# A minibinder against Enhancer of yellow 2

The target was the Enhancer of yellow 2 transcription factor from Scarabaeidae.

Target sequence: MTLDFKEEKVNIYLESNNALERVSELVQTRLVDCGWRDQVRLACRKAITENGNKIPTVDELVTKITPKARSMVPDPVKRELLHELEMVLVNVDKASYNKT

Starting binder sequence: MSEEERRRRRREALEAVRRWAEEAERRGKRDVREKIVEIARARREGGESSEETREALLELLDMFLEYLGIAPDIGEVIAELLEAAEEA

This is the structural model for those sequences.
Amino acid sequence: MTLDFKEEKVNIYLESNNALERVSELVQTRLVDCGWRDQVRLACRKAITENGNKIPTVDELVTKITPKARSMVPDPVKRELLHELEMVLVNVDKASYNKT
Amino acid sequence: MSEEERRRRRREALEAVRRWAEEAERRGKRDVREKIVEIARARREGGESSEETREALLELLDMFLEYLGIAPDIGEVIAELLEAAEEA
Repeated sequence: MTLDFKEEKVNIYLESNNALERVSELVQTRLVDCGWRDQVRLACRKAITENGNKIPTVDELVTKITPKARSMVPDPVKRELLHELEMVLVNVDKASYNKT
Repeated sequence: MSEEERRRRRREALEAVRRWAEEAERRGKRDVREKIVEIARARREGGESSEETREALLELLDMFLEYLGIAPDIGEVIAELLEAAEEA
């Protein structure tokens, strides 16, 4: 038997604490505060107008915009996200340790 | 292209954006959760090195950022612009 790892306890921790949702909300708040969403809006509008009278398909627009949007995420936001994910892992490690 | 066909394409685009955003969120939560479990299991059972942990954490960061960090807002922005363009 392995070291008594309990995948179920990890899942319970993530769900009962809304851990992923809280981190997602934090990132969204940071992106709004730094003006990232406004930059994405401008990039999307530019992509639509560059097609003249043709509206690009959603797939085309998403494909063009996602790499640009990711590149616009400031390093401080990425570092904060990394820290939050480290904390989630620390707490998950605690939750996965069963006293059985 | 007729006005009716243009309106139909717009409705299909809005539905496609919503579907894309919903899929990104659903897949993102599933994939991120599975990655977290994978990391935790490897550290418990395999004694994962600090270098391997850092690599896995950076991979987790990329997954989270793409699917749960920026995708929701990208979908909302695209939907806003598609809705605004309808008034033309």

All structures and binding outcomes described here were predicted by computation, and none was measured in an assay.

## The target's N-terminal region

The first design made the replacements Val37→Ile and Thr53→Val in the starting binder, the initial baseline. Val37 had touched target Phe5, Glu7 and Val10, while Thr53 had no lasting contact. Following these replacements, the target was predicted to be bound about as well as before. Ile37 kept target Glu7 and Val10, and Val53 remained unengaged, suggesting little had changed. Only improvements were carried forward, so the baseline stood.

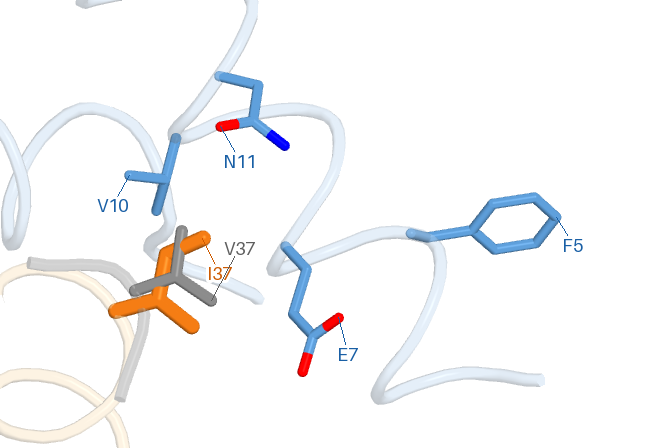
Val37→Ile, with the old side chain gray, the new one orange, and target Phe5, Glu7 and Val10 blue. Here and below, any dashes link polar atoms that lie close in one sampled model; a bond that most other predictions lack is treated as absent in the text.

Arg41→Trp and Arg44→Trp replaced two binder arginines. The former had made a salt bridge with target Glu7; the latter had hydrogen-bonded to the backbone of target Leu3 and touched Phe5 and Tyr97. According to the prediction, this variant bound far worse than the baseline. Both tryptophans lay against target Met1 and Lys6, apparently a poor exchange for those polar bonds.

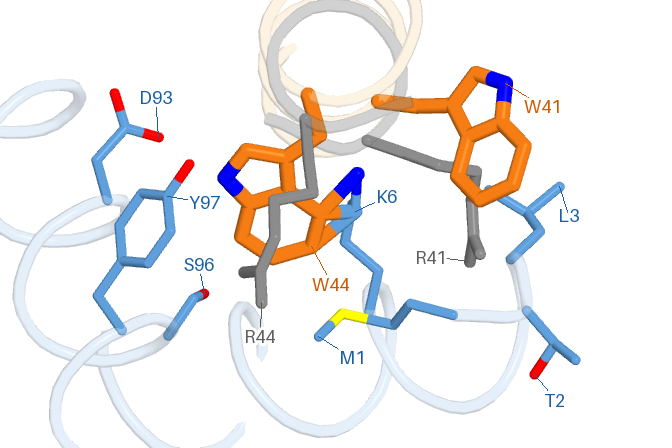
Arg41→Trp and Arg44→Trp near target Met1, Leu3, Lys6 and Ser96.

## Along the target's N- and C-terminal helices

Ala40→Leu was paired with Phe64→Ile. Ala40 had touched target Phe5, and Phe64 had sat among target Leu20, Val23, Ser24, Leu81 and Leu85. The modelled grip was far looser than before. Leu40 additionally reached target Val92 and Asp93, but Ile64 retained only Val23 and Leu85. The smaller, branched residue probably left the ring's space unfilled.

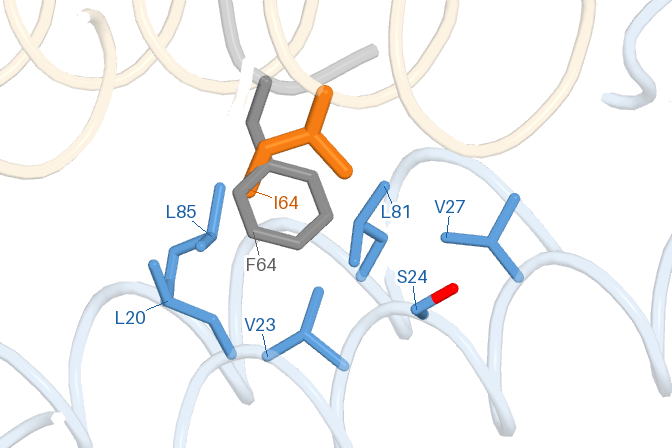
Phe64→Ile among target Leu20, Val23, Ser24, Leu81 and Leu85.

Arg33→Glu and Glu66→Arg reversed two binder charges. Arg33 had rested on target Leu14, and Glu66 had formed a salt bridge with target Arg70. This design was computed to bind less tightly than the baseline. Glu33 lay close to target Glu15, while Arg66 found no steady partner. Repulsion and the lost bridge may both have contributed, although binder Asp62 now paired with target Arg70.

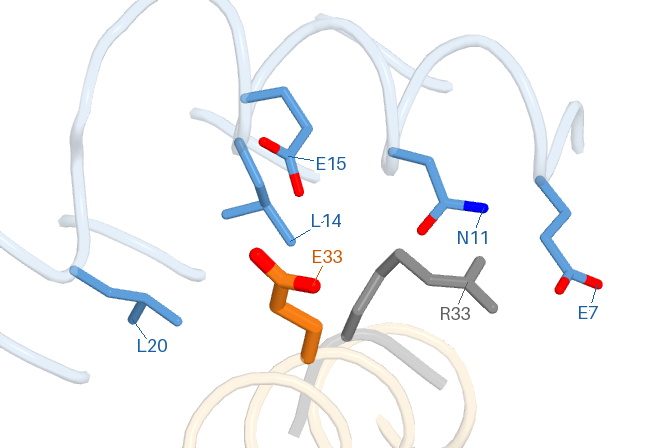
Arg33→Glu beside target Leu14, Glu15 and Leu20.

The next design combined Ile39→Trp and Leu57→Asn. Ile39 had contacted target Leu89, and Leu57 target Leu82, Leu85 and Glu86. After these replacements, the target was expected to be bound less well. Trp39 spread across this whole patch, whereas Asn57 kept only target Leu82. A polar amide may have suited the leucine-rich surface poorly, or the indole may have crowded it.

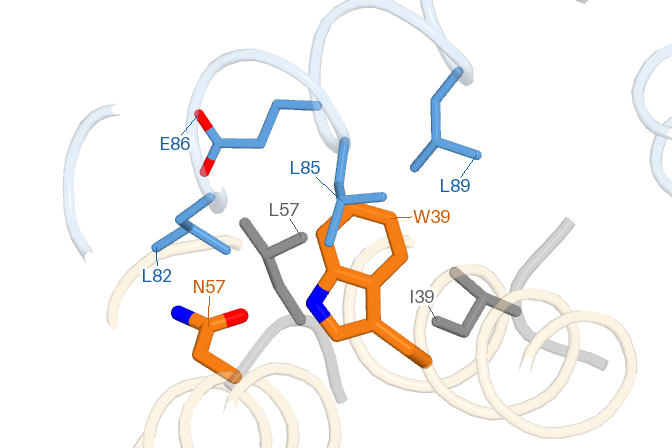
Ile39→Trp and Leu57→Asn against target Leu82, Leu85, Glu86 and Leu89.

Ala40→Met came with Glu80→His. Ala40 had adjoined target Phe5, and Glu80 had bridged to target Arg37 and Arg41. The prediction had this variant binding worse than the baseline. Met40 extended to target Leu89, Val92 and Asp93, but His80 made no stable contact. The lost charge pairing plausibly outweighed any benefit from added packing.

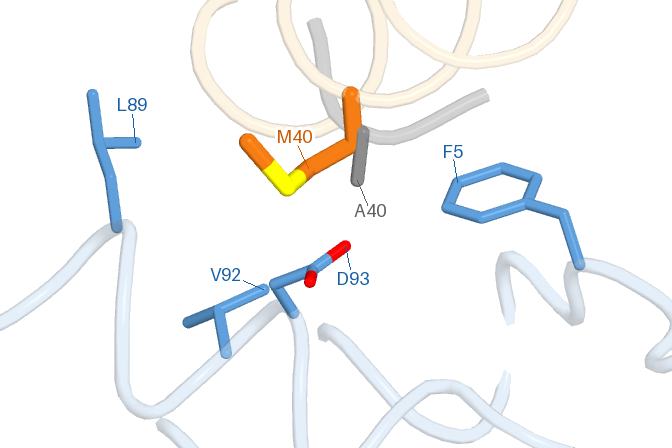
Ala40→Met with target Phe5, Leu89, Val92 and Asp93.

Ile36→Tyr and Ile70→Tyr put aromatic rings on both binder helices. Ile36 had nestled against target Leu14, Leu89 and Val92, and Ile70 against target Trp36, Ala69 and Arg70. The predicted grip was much looser. Tyr36 hydrogen-bonded to the backbone of target Leu85, and Tyr70 reached target Thr66. However, binder Leu60 and Ile74 respectively lost those same partners, suggesting that the rings displaced their neighbours.

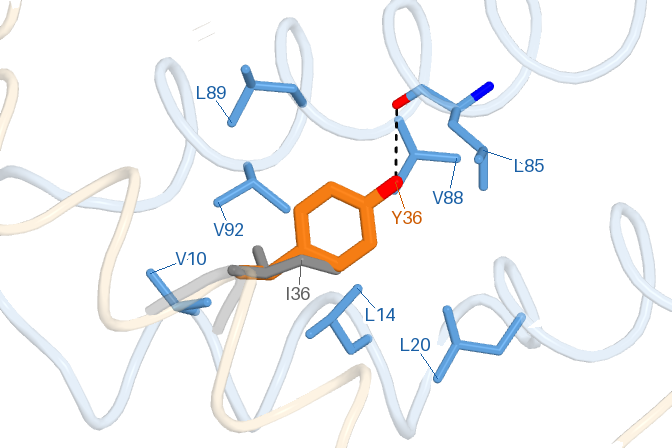
Ile36→Tyr among target Leu14, Leu85, Val88, Leu89 and Val92.

## Around target Leu20 and Val40

Val32→His and Val77→Ile changed two binder valines. Val32 had touched target Leu20, and Val77 target Arg37, Val40, Arg41 and Cys44. The variant was modelled as binding less tightly than the baseline. His32 only grazed its partner, and Ile77 kept just target Arg41 and Cys44. One or both sites seemingly preferred a compact nonpolar residue.

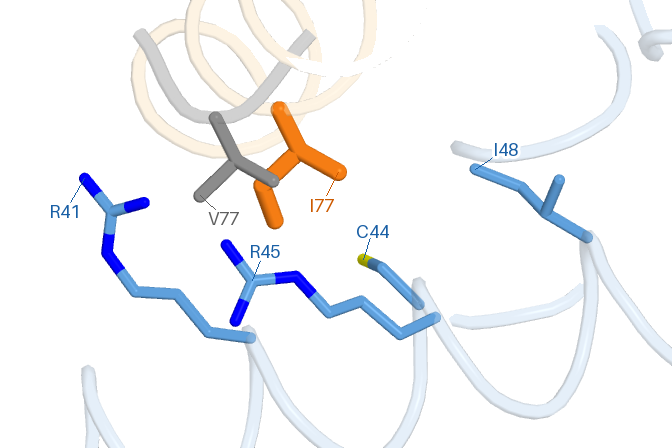
Val77→Ile near target Arg41 and Cys44, with the old binder laid onto the new pose.

The same valines, facing target Leu20 and the helix around target Val40, underwent Val32→Glu and Val77→Phe. With these replacements, the target was predicted to be bound far worse. Glu32 scarcely met target Leu20, and Phe77 touched target Arg37 and Arg41 but lost Val40 and Cys44. A charge beside leucine and a ring in a valine-sized space were both plausible causes.

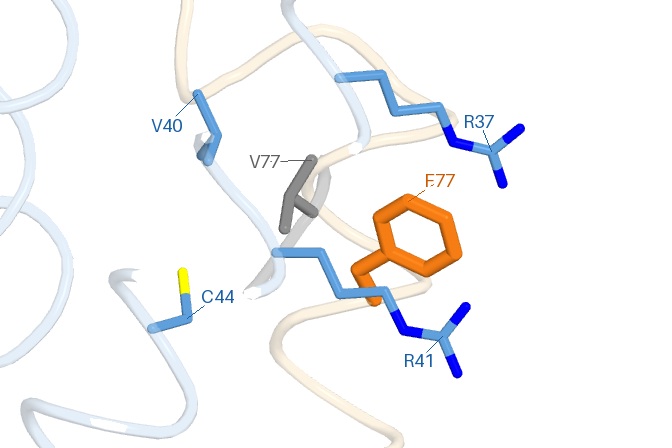
Val77→Phe with target Arg37, Val40, Arg41 and Cys44.

Arg33→Lys was combined with Leu57→Ile. Arg33 had lain on target Leu14, and Leu57 on target Leu82, Leu85 and Glu86. According to the prediction, binding hardly differed from the baseline, which was retained. Lys33 touched target Leu14 and Leu20 and bridged to Glu15, while Ile57 shifted to target Leu89. Preserving charge at one site and hydrophobicity at the other probably made the exchange tolerable.

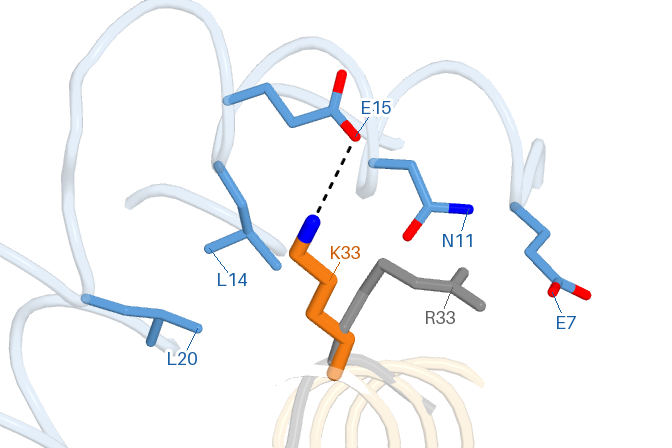
Arg33→Lys beside target Leu14, Glu15 and Leu20.

## The middle of the binder's second helix

Phe64→Met and Glu66→Gly altered the ring lying among target Leu20, Val23, Ser24, Leu81 and Leu85, and the acid paired with target Arg70. The computed grip was looser than before. Met64 lost target Ser24 and Leu81, and Gly66 could form no salt bridge. Reduced packing, the missing charge or glycine's weak helix preference could each have mattered.

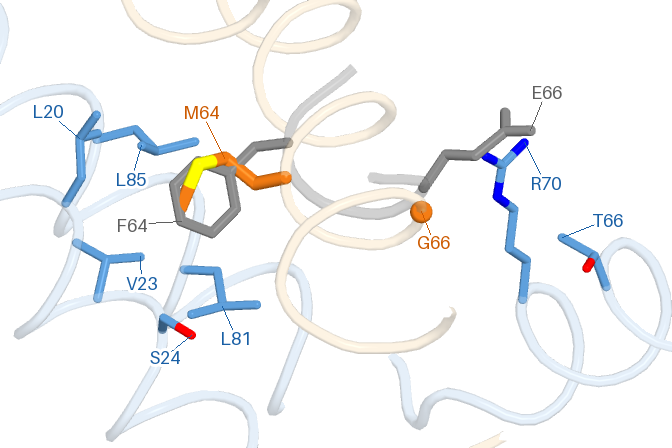
Phe64→Met and Glu66→Gly with target Leu20, Val23, Arg70 and Leu85.

Another design joined Ile36→Thr to Leu65→Phe. Ile36 had contacted target Leu14, Leu89 and Val92, and Leu65 target Val73, Lys78 and Leu81. It was predicted to bind far less tightly than the baseline. Phe65 added target Val27, but binder Phe64 lost target Leu81, and Thr36 made only glancing contacts. Position 36 was probably left underfilled, and the new ring may have disturbed its neighbour.

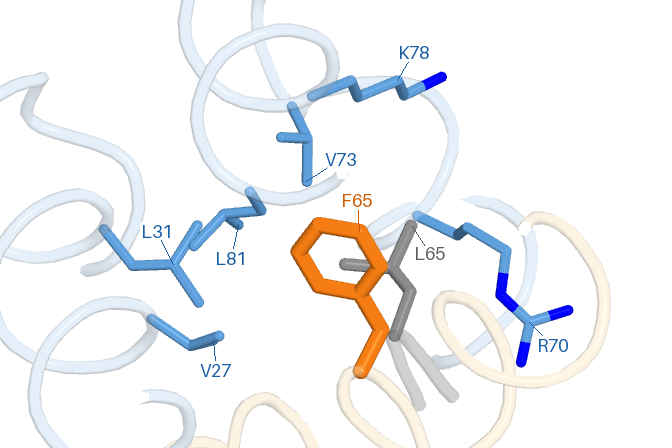
Leu65→Phe among target Val27, Val73, Lys78 and Leu81.

Glu66→Lys accompanied Leu82→Gln. Glu66 had paired with target Arg70, while binder Leu82 had merely brushed target Ile55 and Val58. Following these replacements, the target was expected to be bound much less well. Lys66 had no steady contact, and Gln82 skimmed target Ile55. The charge reversal may have hurt, and binder Phe64 and Leu65 both lost target Leu81, but the contacts did not clearly explain so large a drop.

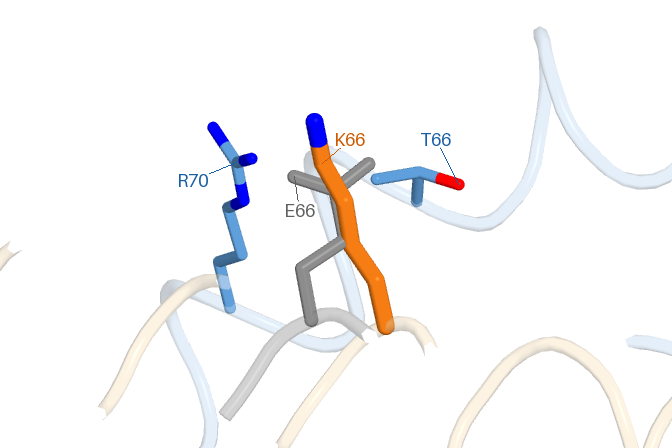
Glu66→Lys near target Thr66 and Arg70.

Ala40→Arg and Ile74→Asp were made together. Ala40 had touched target Phe5, and Ile74 target Thr66 and Ala69. In the prediction, this variant bound far worse than the baseline. It could not be placed reliably on the target, leaving its contacts unknown. The cost of burying charge at either formerly nonpolar site was one possible reason.

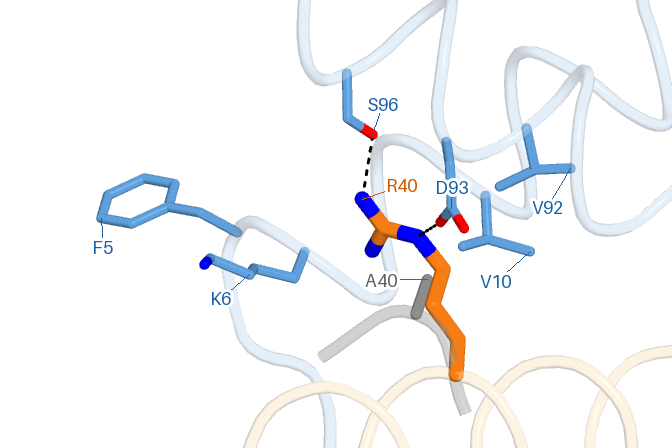
Ala40→Arg with target Phe5, Val92 and Asp93.

Ala40→Leu returned, this time with Leu61→Arg. Ala40 had met target Phe5, and binder Leu61 target Leu81, Leu82 and Leu85. The predicted grip was tighter than before, and both replacements entered the baseline. Leu40 added target Leu89, Val92 and Asp93. Arg61 kept the target leucines, presumably through its aliphatic stem, and reached target Lys78. Broader packing probably helped, though neither replacement was tested alone. The result also pointed to Phe64→Ile as the likelier liability in the earlier Leu40 design.

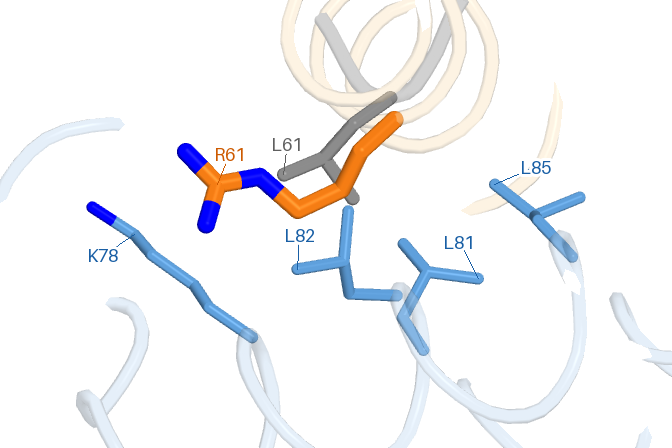
Leu61→Arg against target Lys78, Leu81, Leu82 and Leu85.

## Target Glu21, Trp36 and Arg70

Lys29→Leu and Glu66→Leu replaced binder residues that had formed salt bridges with target Glu21 and Arg70, respectively. The variant was computed to bind less tightly than the new baseline. Leu29 settled on target Leu20, while Leu66 hardly reached target Thr66 and Arg70. Such modest packing apparently did not repay the lost bridges.

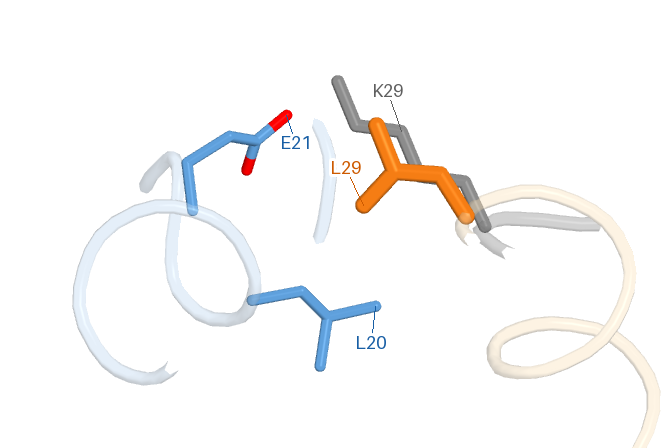
Lys29→Leu beside target Leu20 and Glu21.

Ile70→Glu and Asp73→Ile swapped a nonpolar and an acidic position. Ile70 had touched target Trp36, Ala69 and Arg70; Asp73 had touched target Gln28 and Trp36 and bridged to Arg37. After these replacements, the target was predicted to be bound better, and both joined the baseline. Glu70 formed a salt bridge with target Arg70, while Ile73 lay against target Gln28, Leu31, Trp36 and Arg37. Together they seemed to match the surface better, relocating a charge pair and covering a nonpolar patch.

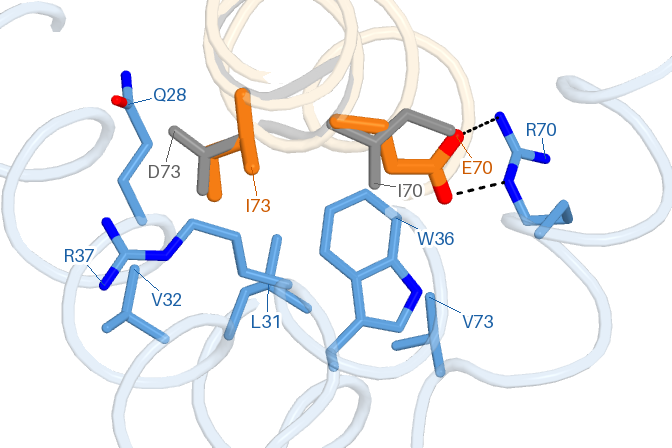
Ile70→Glu and Asp73→Ile with target Gln28, Leu31, Trp36, Arg37 and Arg70.

Glu3→Ala was paired with Glu66→Phe. Glu3 had no persistent contact, and Glu66 had still bridged to target Arg70. The prediction showed about the same binding as the baseline, so neither replacement was kept. Ala3 remained unengaged, and Phe66 rested on target Thr66. Binder Asp62 bridged to target Arg70 and, together with binder Glu70, may have made the acid at 66 dispensable.

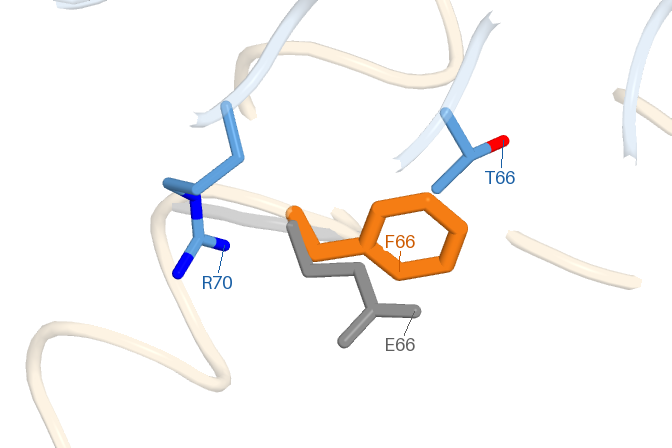
Glu66→Phe near target Thr66 and Arg70.

## The interface as a whole

The best design carried Ala40→Leu, Leu61→Arg, Ile70→Glu and Asp73→Ile. It was predicted to bind better than the starting binder, with a confidently modelled interface.

Final binder sequence: MSEEERRRRRREALEAVRRWAEEAERRGKRDVREKIVEILRARREGGESSEETREALLELRDMFLEYLGEAPIIGEVIAELLEAAEEA

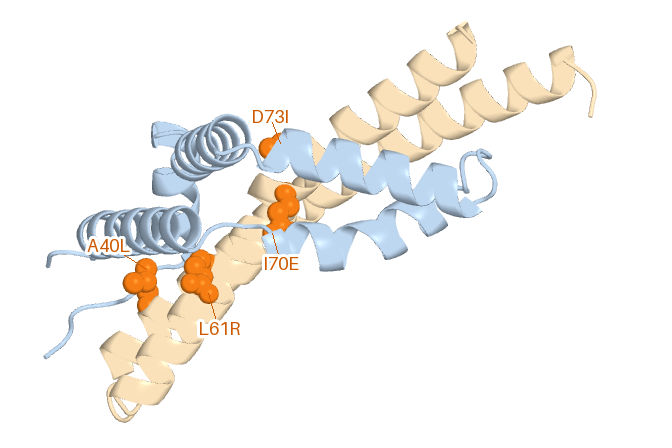
The final complex, with the target pale blue, the binder pale orange and the replaced side chains as orange spheres.

The predictions favored nonpolar side chains sized to their sites: binder Phe64 between target Leu20, Val23, Leu81 and Leu85, Ile36 against target Leu14 and Leu89, and valines at 32 and 77. They preferred binder Leu40 with Arg61 along the target's C-terminal helix, and Glu70 with Ile73 around target Trp36. Around this packing they favored complementary charges, with basic binder residues at 29, 33, 41 and 44, an acid at 80, and an acid at 66 or 70 facing target Arg70.

Designs fared worse in the predictions when they shrank binder Phe64, put tyrosine or threonine at 36, enlarged the valines at 32 and 77, exchanged the arginines at 41 and 44 for tryptophan, or placed charges at 40 and 74. Because replacements always came in pairs, each single-position preference remained an inference.